The target is a SAM-dependent methyltransferase from Micromonosporaceae, or possibly one domain of it.

Target sequence: MSADYWNGPGATKTFTHPLRLEWLPAGARVFDYGCGYGRTMAALADAGFSDVAGADISAALLERGRALRPDLTFTLIREPPYVPVETGSVDVVLLFAVLTCVPGREDQRALVAEAGRVLRPGGLLYVSDLLRHGDPARYDADGVFTTSDGAVCRHHDRPYLLGLLQDFDPVREEELTVTTMNGNEARGVQLLVRKR

The starting binder was a 124-residue nanobody: QVQLQESGGGLVQPGGSLRLSCAASGRTNSFATMGWFRQAPGKGREFVASISGGGSSTDYTDSVKGRFTISRDNAKNTMYLQMNNLKPEDTATYYCARRNSAYRLLSVEEVNHWGQGTQVTVSS

The site spanned the target's strands at Val30–Phe31, Val52–Gly54 and Thr73–Leu76, flanked by loops carrying charged residues such as Arg29, Asp51, Asp71, Arg78 and Glu86. Numbering runs sequentially along each chain, with no antibody scheme. All structures and binding outcomes here came from computation, and none was measured. Each mutant was compared with its parent, the best design up to that point.

## Mutant 1: A102M

The binder's Ala102, in CDR3, touched the target's Pro84 and made a backbone hydrogen bond to Thr75. The binder with A102M was a stronger predicted hit than the parent and replaced it. Met102 kept that bond and lay against the target's Phe31, Ala53, Thr75 and Val85, so its long, flexible side chain probably filled a hydrophobic patch beyond alanine's reach. Elsewhere, the binder's Ser56 gained a hydrogen bond to the target's Glu86, while CDR1 lost a little contact.

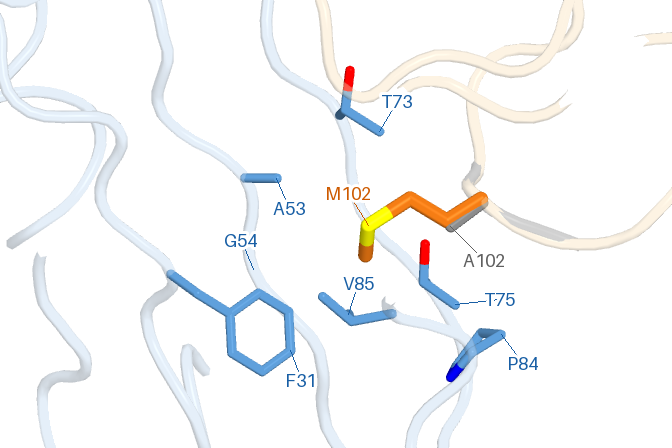
A102M beside the target's Phe31, Ala53, Thr75 and Val85, with the old side chain gray, the new one orange and target residues blue. Each close-up shows one of several predicted models, with close polar atoms joined by dashes; the description keeps to bonds found in a majority of the models.

## Mutant 2: N29H/F31Y

In CDR1, Asn29 hydrogen-bonded to the backbone of the target's Val52, and the binder's Phe31 nestled among the target's Arg29, Val30, Asp51, Val52, Ala53 and Val90. The N29H/F31Y change was predicted to hurt binding badly. The mutant could not be placed reliably, and either larger side chain might have been responsible.

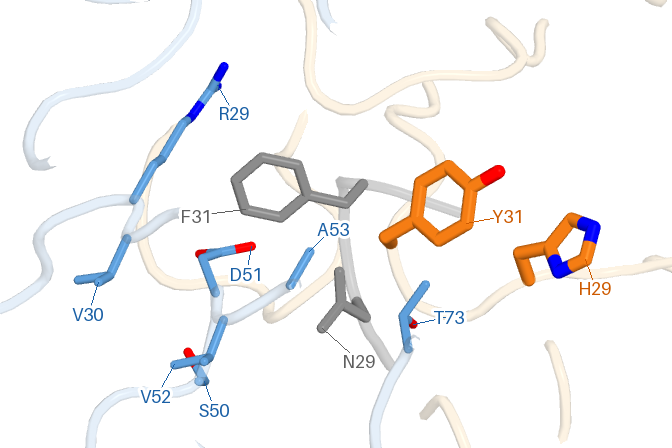
N29H/F31Y near the target's Arg29, Val30, Asp51, Val52 and Ala53.

## Mutant 3: N29R/S30R

Next to the binder's Asn29 and its bond to the target's Val52, Ser30 hydrogen-bonded to the target's Arg29 and Asp51. As a variant of the parent, N29R/S30R was a far weaker binder in the prediction. No dependable pose emerged. Although Asp51 offered an opposite charge, two long cations may have disrupted short-range hydrogen bonds and been repelled by the target's Arg29.

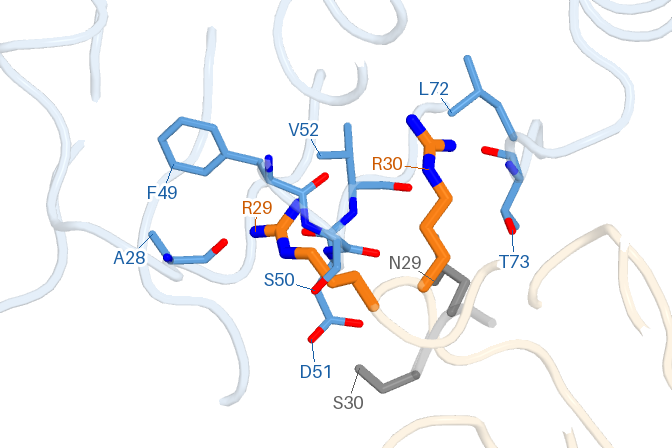
N29R/S30R overlaid on the parent's pose, near the target's Ser50, Asp51 and Val52.

## Mutant 4: Y103R

Tyr103 in CDR3 rested against the target's Thr75, Arg78 and Pro84 and hydrogen-bonded to the Leu76 backbone. With Y103R, the binder was predicted to grip the target much worse. Its placement was uncertain, but charge repulsion was a plausible cause, since the target's Arg78 already had the binder's Arg99 nearby.

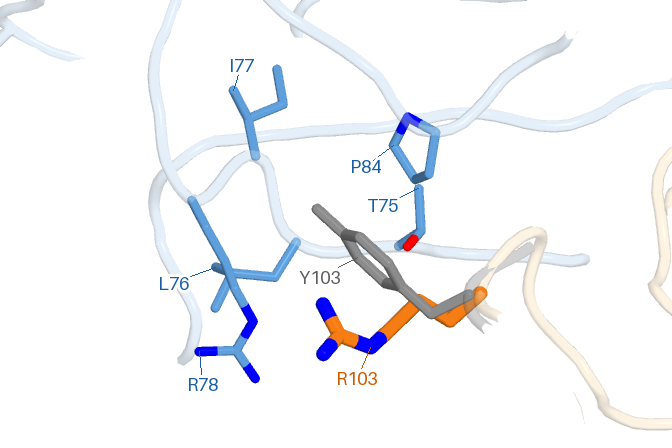
Y103R beside the target's Thr75, Leu76, Arg78 and Pro84.

## Mutant 5: R27I/N29Y

Arg27 in CDR1 formed a salt bridge with the target's Asp71 while lying near the like-charged Arg69, and Asn29 bonded to the target's Val52 backbone. The R27I/N29Y binder was a much weaker computed hit than the parent. It had no trustworthy pose, and this mutant alone could not separate the lost salt bridge from the added bulk at position 29.

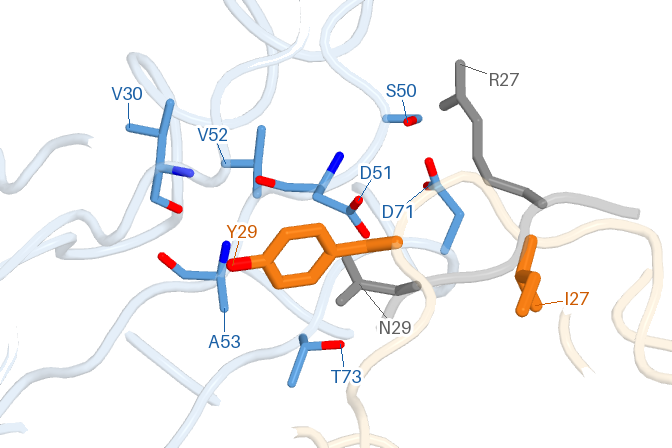
R27I/N29Y overlaid on the parent's pose, near the target's Asp51, Val52, Asp71 and Thr73.

## Mutant 6: F31Y

This edit added a hydroxyl to the binder's Phe31, whose ring sat among the target's Val30, Val52, Ala53, Val90 and their charged neighbors. The change hurt predicted binding, and the pose was unresolved. A hydroxyl in such a largely nonpolar pocket may have lacked room or a hydrogen-bond partner. The drop was smaller than in mutant 2, suggesting that N29H had added to the damage there.

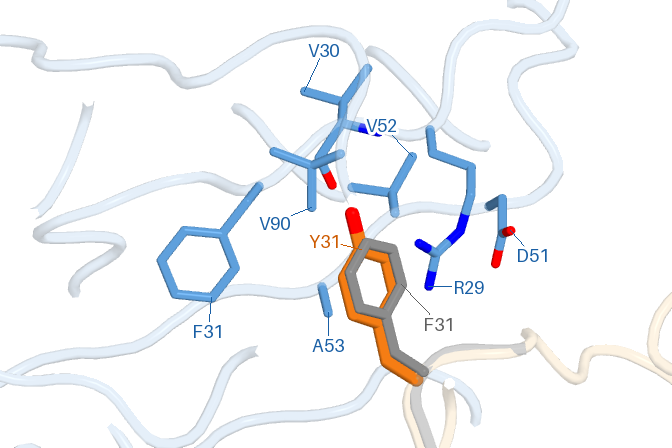
F31Y among the target's Val30, Val52, Ala53 and Val90.

## Mutant 7: F31E

Here the same ring, which also touched the target's Arg29 and Asp51, gave way to a carboxylate. F31E was modelled as a far weaker binder than the parent, with no reliable placement. Any attraction to Arg29 was probably outweighed by the cost of burying a charge among valines and close to Asp51.

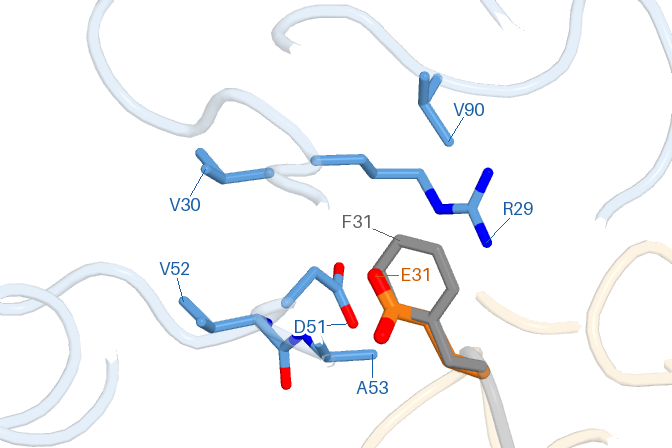
F31E overlaid on the parent's pose, near the target's Arg29, Asp51, Val52 and Val90.

## Mutant 8: F31V

Valine offered a smaller nonpolar side chain where the binder's Phe31 had reached the target's Val30, Ala53 and Val90. With F31V, the predicted grip was much worse, and no convincing pose was found. Hydrophobicity alone seemed insufficient, as a short, branched side chain probably could not fill the ring's space.

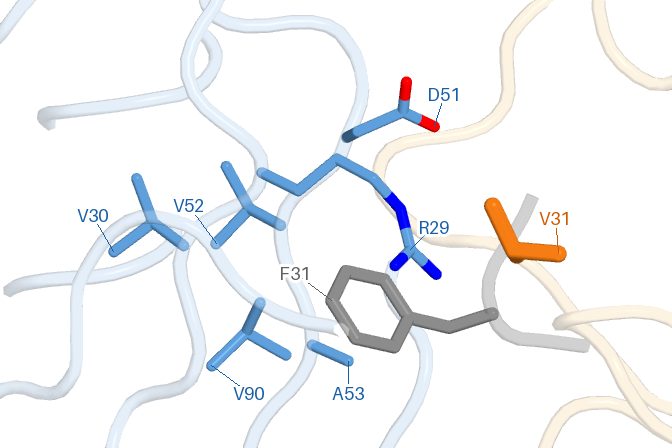
F31V overlaid on the parent's pose, near the target's Val30, Val52, Ala53 and Val90.

## Mutant 9: F31R/M102W

The binder's Phe31 occupied the pocket by the target's Val30 and Val90, while Met102 covered the target's Phe31, Ala53, Thr75 and Val85. The F31R/M102W binder was a far weaker predicted hit and could not be positioned with confidence. The other edits at position 31 suggested that arginine alone could account for this, leaving tryptophan's effect unknown.

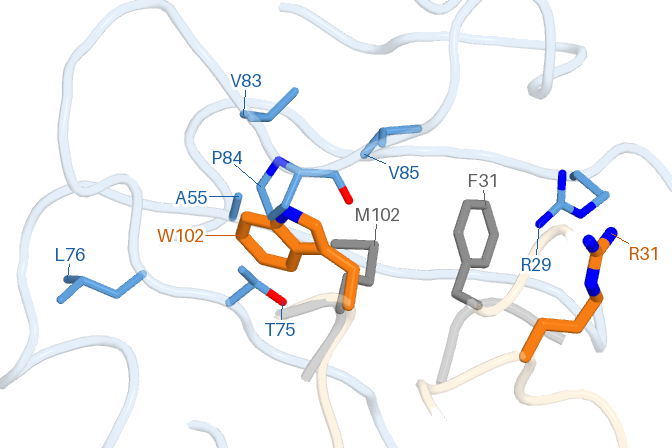
F31R/M102W overlaid on the parent's pose, near the target's Arg29, Thr75, Pro84 and Val85.

## Mutant 10: G54R

The binder's Gly54, in CDR2, made a backbone hydrogen bond to the target's Glu86. The G54R change helped predicted binding, and this mutant became the parent. Arg54 kept that bond, added one to the target's Gly88 backbone and leaned against Ser89, while the binder's Gln1 picked up contact with the target's Pro70. A long hydrogen-bond donor seemed to suit this polar, acidic loop.

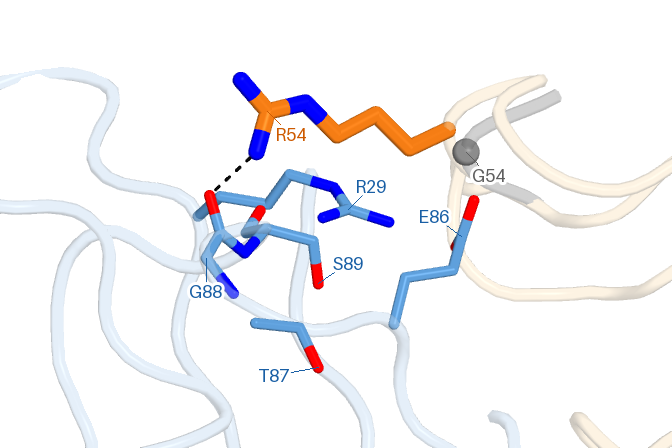
G54R beside the target's Glu86, Gly88 and Ser89.

## Mutant 11: M102A

In this parent, Met102 touched the target's Phe31, Ala53, Thr75, Pro84 and Val85, and the edit restored the original alanine. The M102A variant was computed to be a far weaker binder, with no settled pose. Arg54 thus appeared unable to compensate for leaving the hydrophobic patch unfilled.

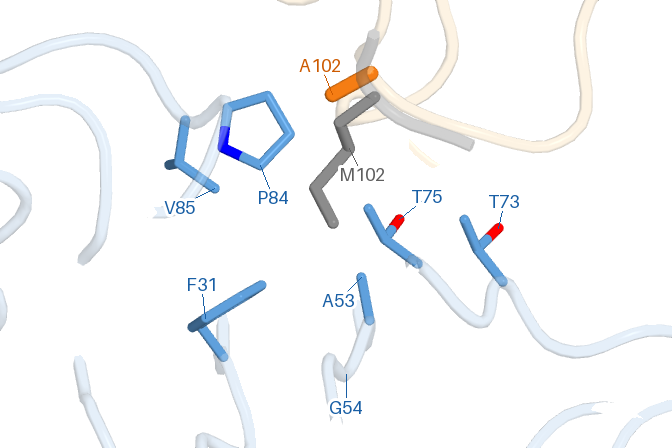
M102A beside the target's Phe31, Ala53, Thr75, Pro84 and Val85.

## Mutant 12: N29D/S56G

The binder's Asn29 now hydrogen-bonded to the target's Thr73, and Ser56 in CDR2 bonded to Glu86 through both side chain and backbone. With N29D/S56G, the binder gripped much worse in the prediction, and its pose was uncertain. Aspartate may have been repelled by the target's Asp51, or glycine may have loosened CDR2 by removing a hydroxyl and adding flexibility.

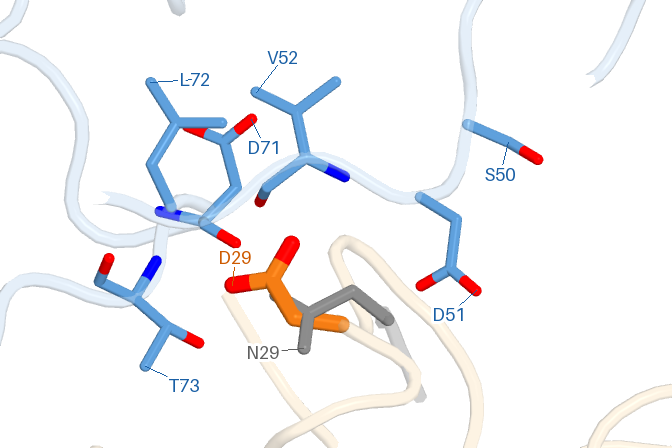
N29D overlaid on the parent's pose, near the target's Asp51, Asp71 and Thr73.

## Mutant 13: N29G/R54S

The binder's Asn29 bonded to the target's Thr73, while Arg54 engaged Glu86, Gly88 and Ser89. The N29G/R54S binder was a weaker predicted hit than the parent. Gly29 only grazed the target's Ser50 and Asp51, and Ser54 bonded to Glu86 without reaching the rest of the loop. The Arg27 salt bridge also disappeared, and new contacts with the target's Asp71, Leu72 and Thr73 apparently fell short of compensating. Either shortened side chain could have caused the decline.

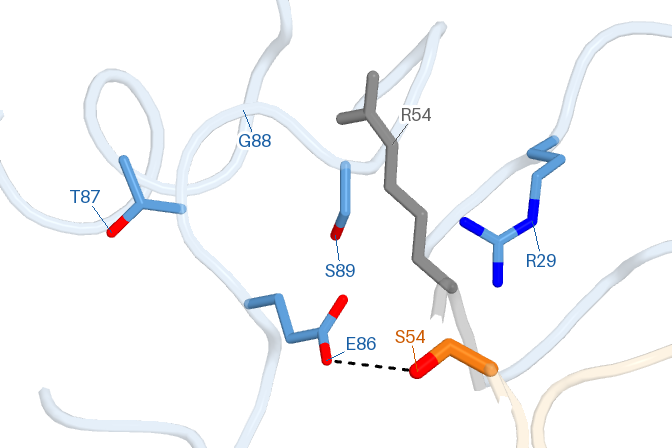
R54S beside the target's Glu86, Gly88 and Ser89.

## Mutant 14: R27I/Y103N

The binder's Arg27 paired with the target's Asp71 near Arg69, and Tyr103 lay against Thr75, Arg78 and Pro84 while bonding to the Leu76 backbone. The R27I/Y103N change was predicted to help binding, and both edits were carried forward.

Ile27 still touched Asp71, giving up both the salt bridge and the like-charge neighbor. Asn103 kept a hydrogen bond to the Leu76 backbone and sat against that residue. The binder's Asn100 gained hydrogen bonds to the target's Thr73 and the backbones of Pro70 and Leu72, while Ser56 and Gln1 lost their contacts. A smaller residue at 103 may have let CDR3 settle along the strand, though neither edit was tested alone. Ile27 being tolerated here also cast suspicion on N29Y in mutant 5.

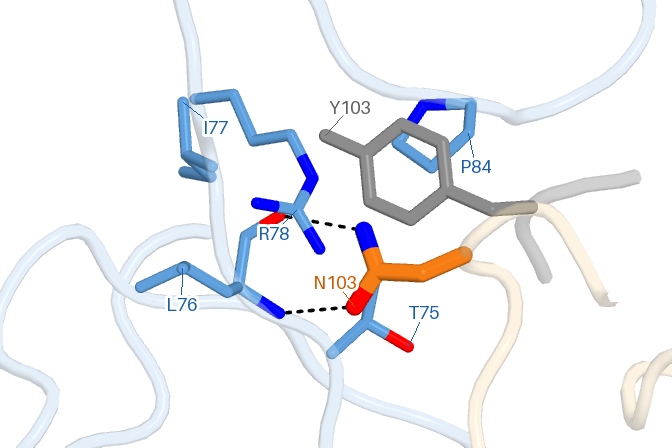
Y103N beside the target's Thr75, Leu76, Arg78 and Pro84.

## Mutant 15: R54Y

The binder's Arg54 now lay against the target's Glu86 and like-charged Arg29, keeping its backbone bond to Glu86. The R54Y variant was a far weaker predicted binder than the parent and had no reliable pose. Relieving the like-charge pairing was not enough. A rigid, neutral ring may have fitted poorly where arginine could bend and complement Glu86, though the contacts did not settle this.

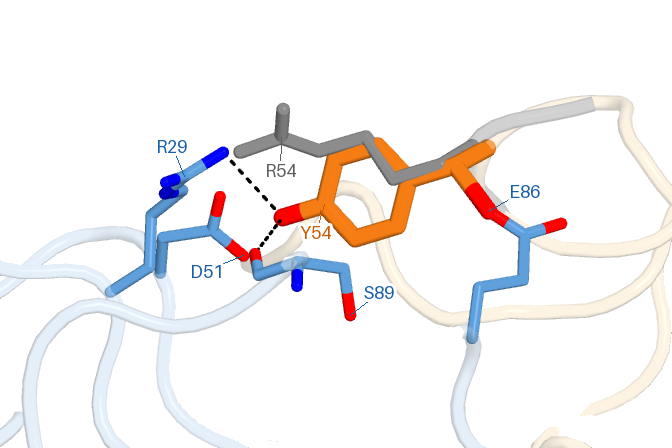
R54Y near the target's Arg29, Asp51, Glu86 and Ser89.

## The best design and what the target favors

Mutant 14, carrying R27I/G54R/A102M/Y103N, was the best overall. It was predicted to bind far better than the starting nanobody, with moderate confidence in its modelled interface.

Final sequence: QVQLQESGGGLVQPGGSLRLSCAASGITNSFATMGWFRQAPGKGREFVASISGRGSSTDYTDSVKGRFTISRDNAKNTMYLQMNNLKPEDTATYYCARRNSMNRLLSVEEVNHWGQGTQVTVSS

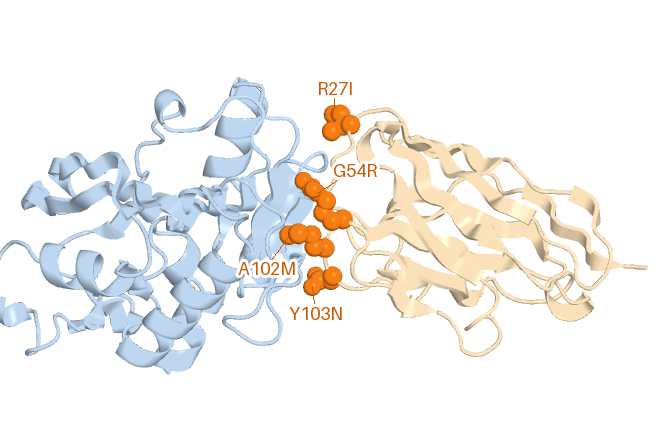
The final complex, with the target pale blue, the binder pale orange and side chains that differ from the start as orange spheres.

The predictions favored two hydrophobic anchors on the binder: phenylalanine at 31, in the pocket lined by the target's Val30, Val52, Ala53 and Val90, and methionine at 102, over the target's Phe31, Ala53, Thr75 and Val85. Smaller, charged or hydroxylated replacements at 31 all fared worse, as did alanine at 102.

Around those anchors, the predictions favored arginine at 54, by the target's Glu86 loop, and compact, neutral hydrogen-bonding residues elsewhere. The binder's Asn100, Ser101 and Asn103 bonded to the target's backbone between Pro70 and Leu76, while Asn29 and Ser30 engaged the target's Thr73, Asp51 and Arg29. Every mutant that changed Asn29 lost ground, although each carried a second edit. The salt bridge at 27 appeared dispensable, at least alongside Asn103. The predictions argued against tyrosine at 54 and against a positive charge at 103, next to the target's Arg78.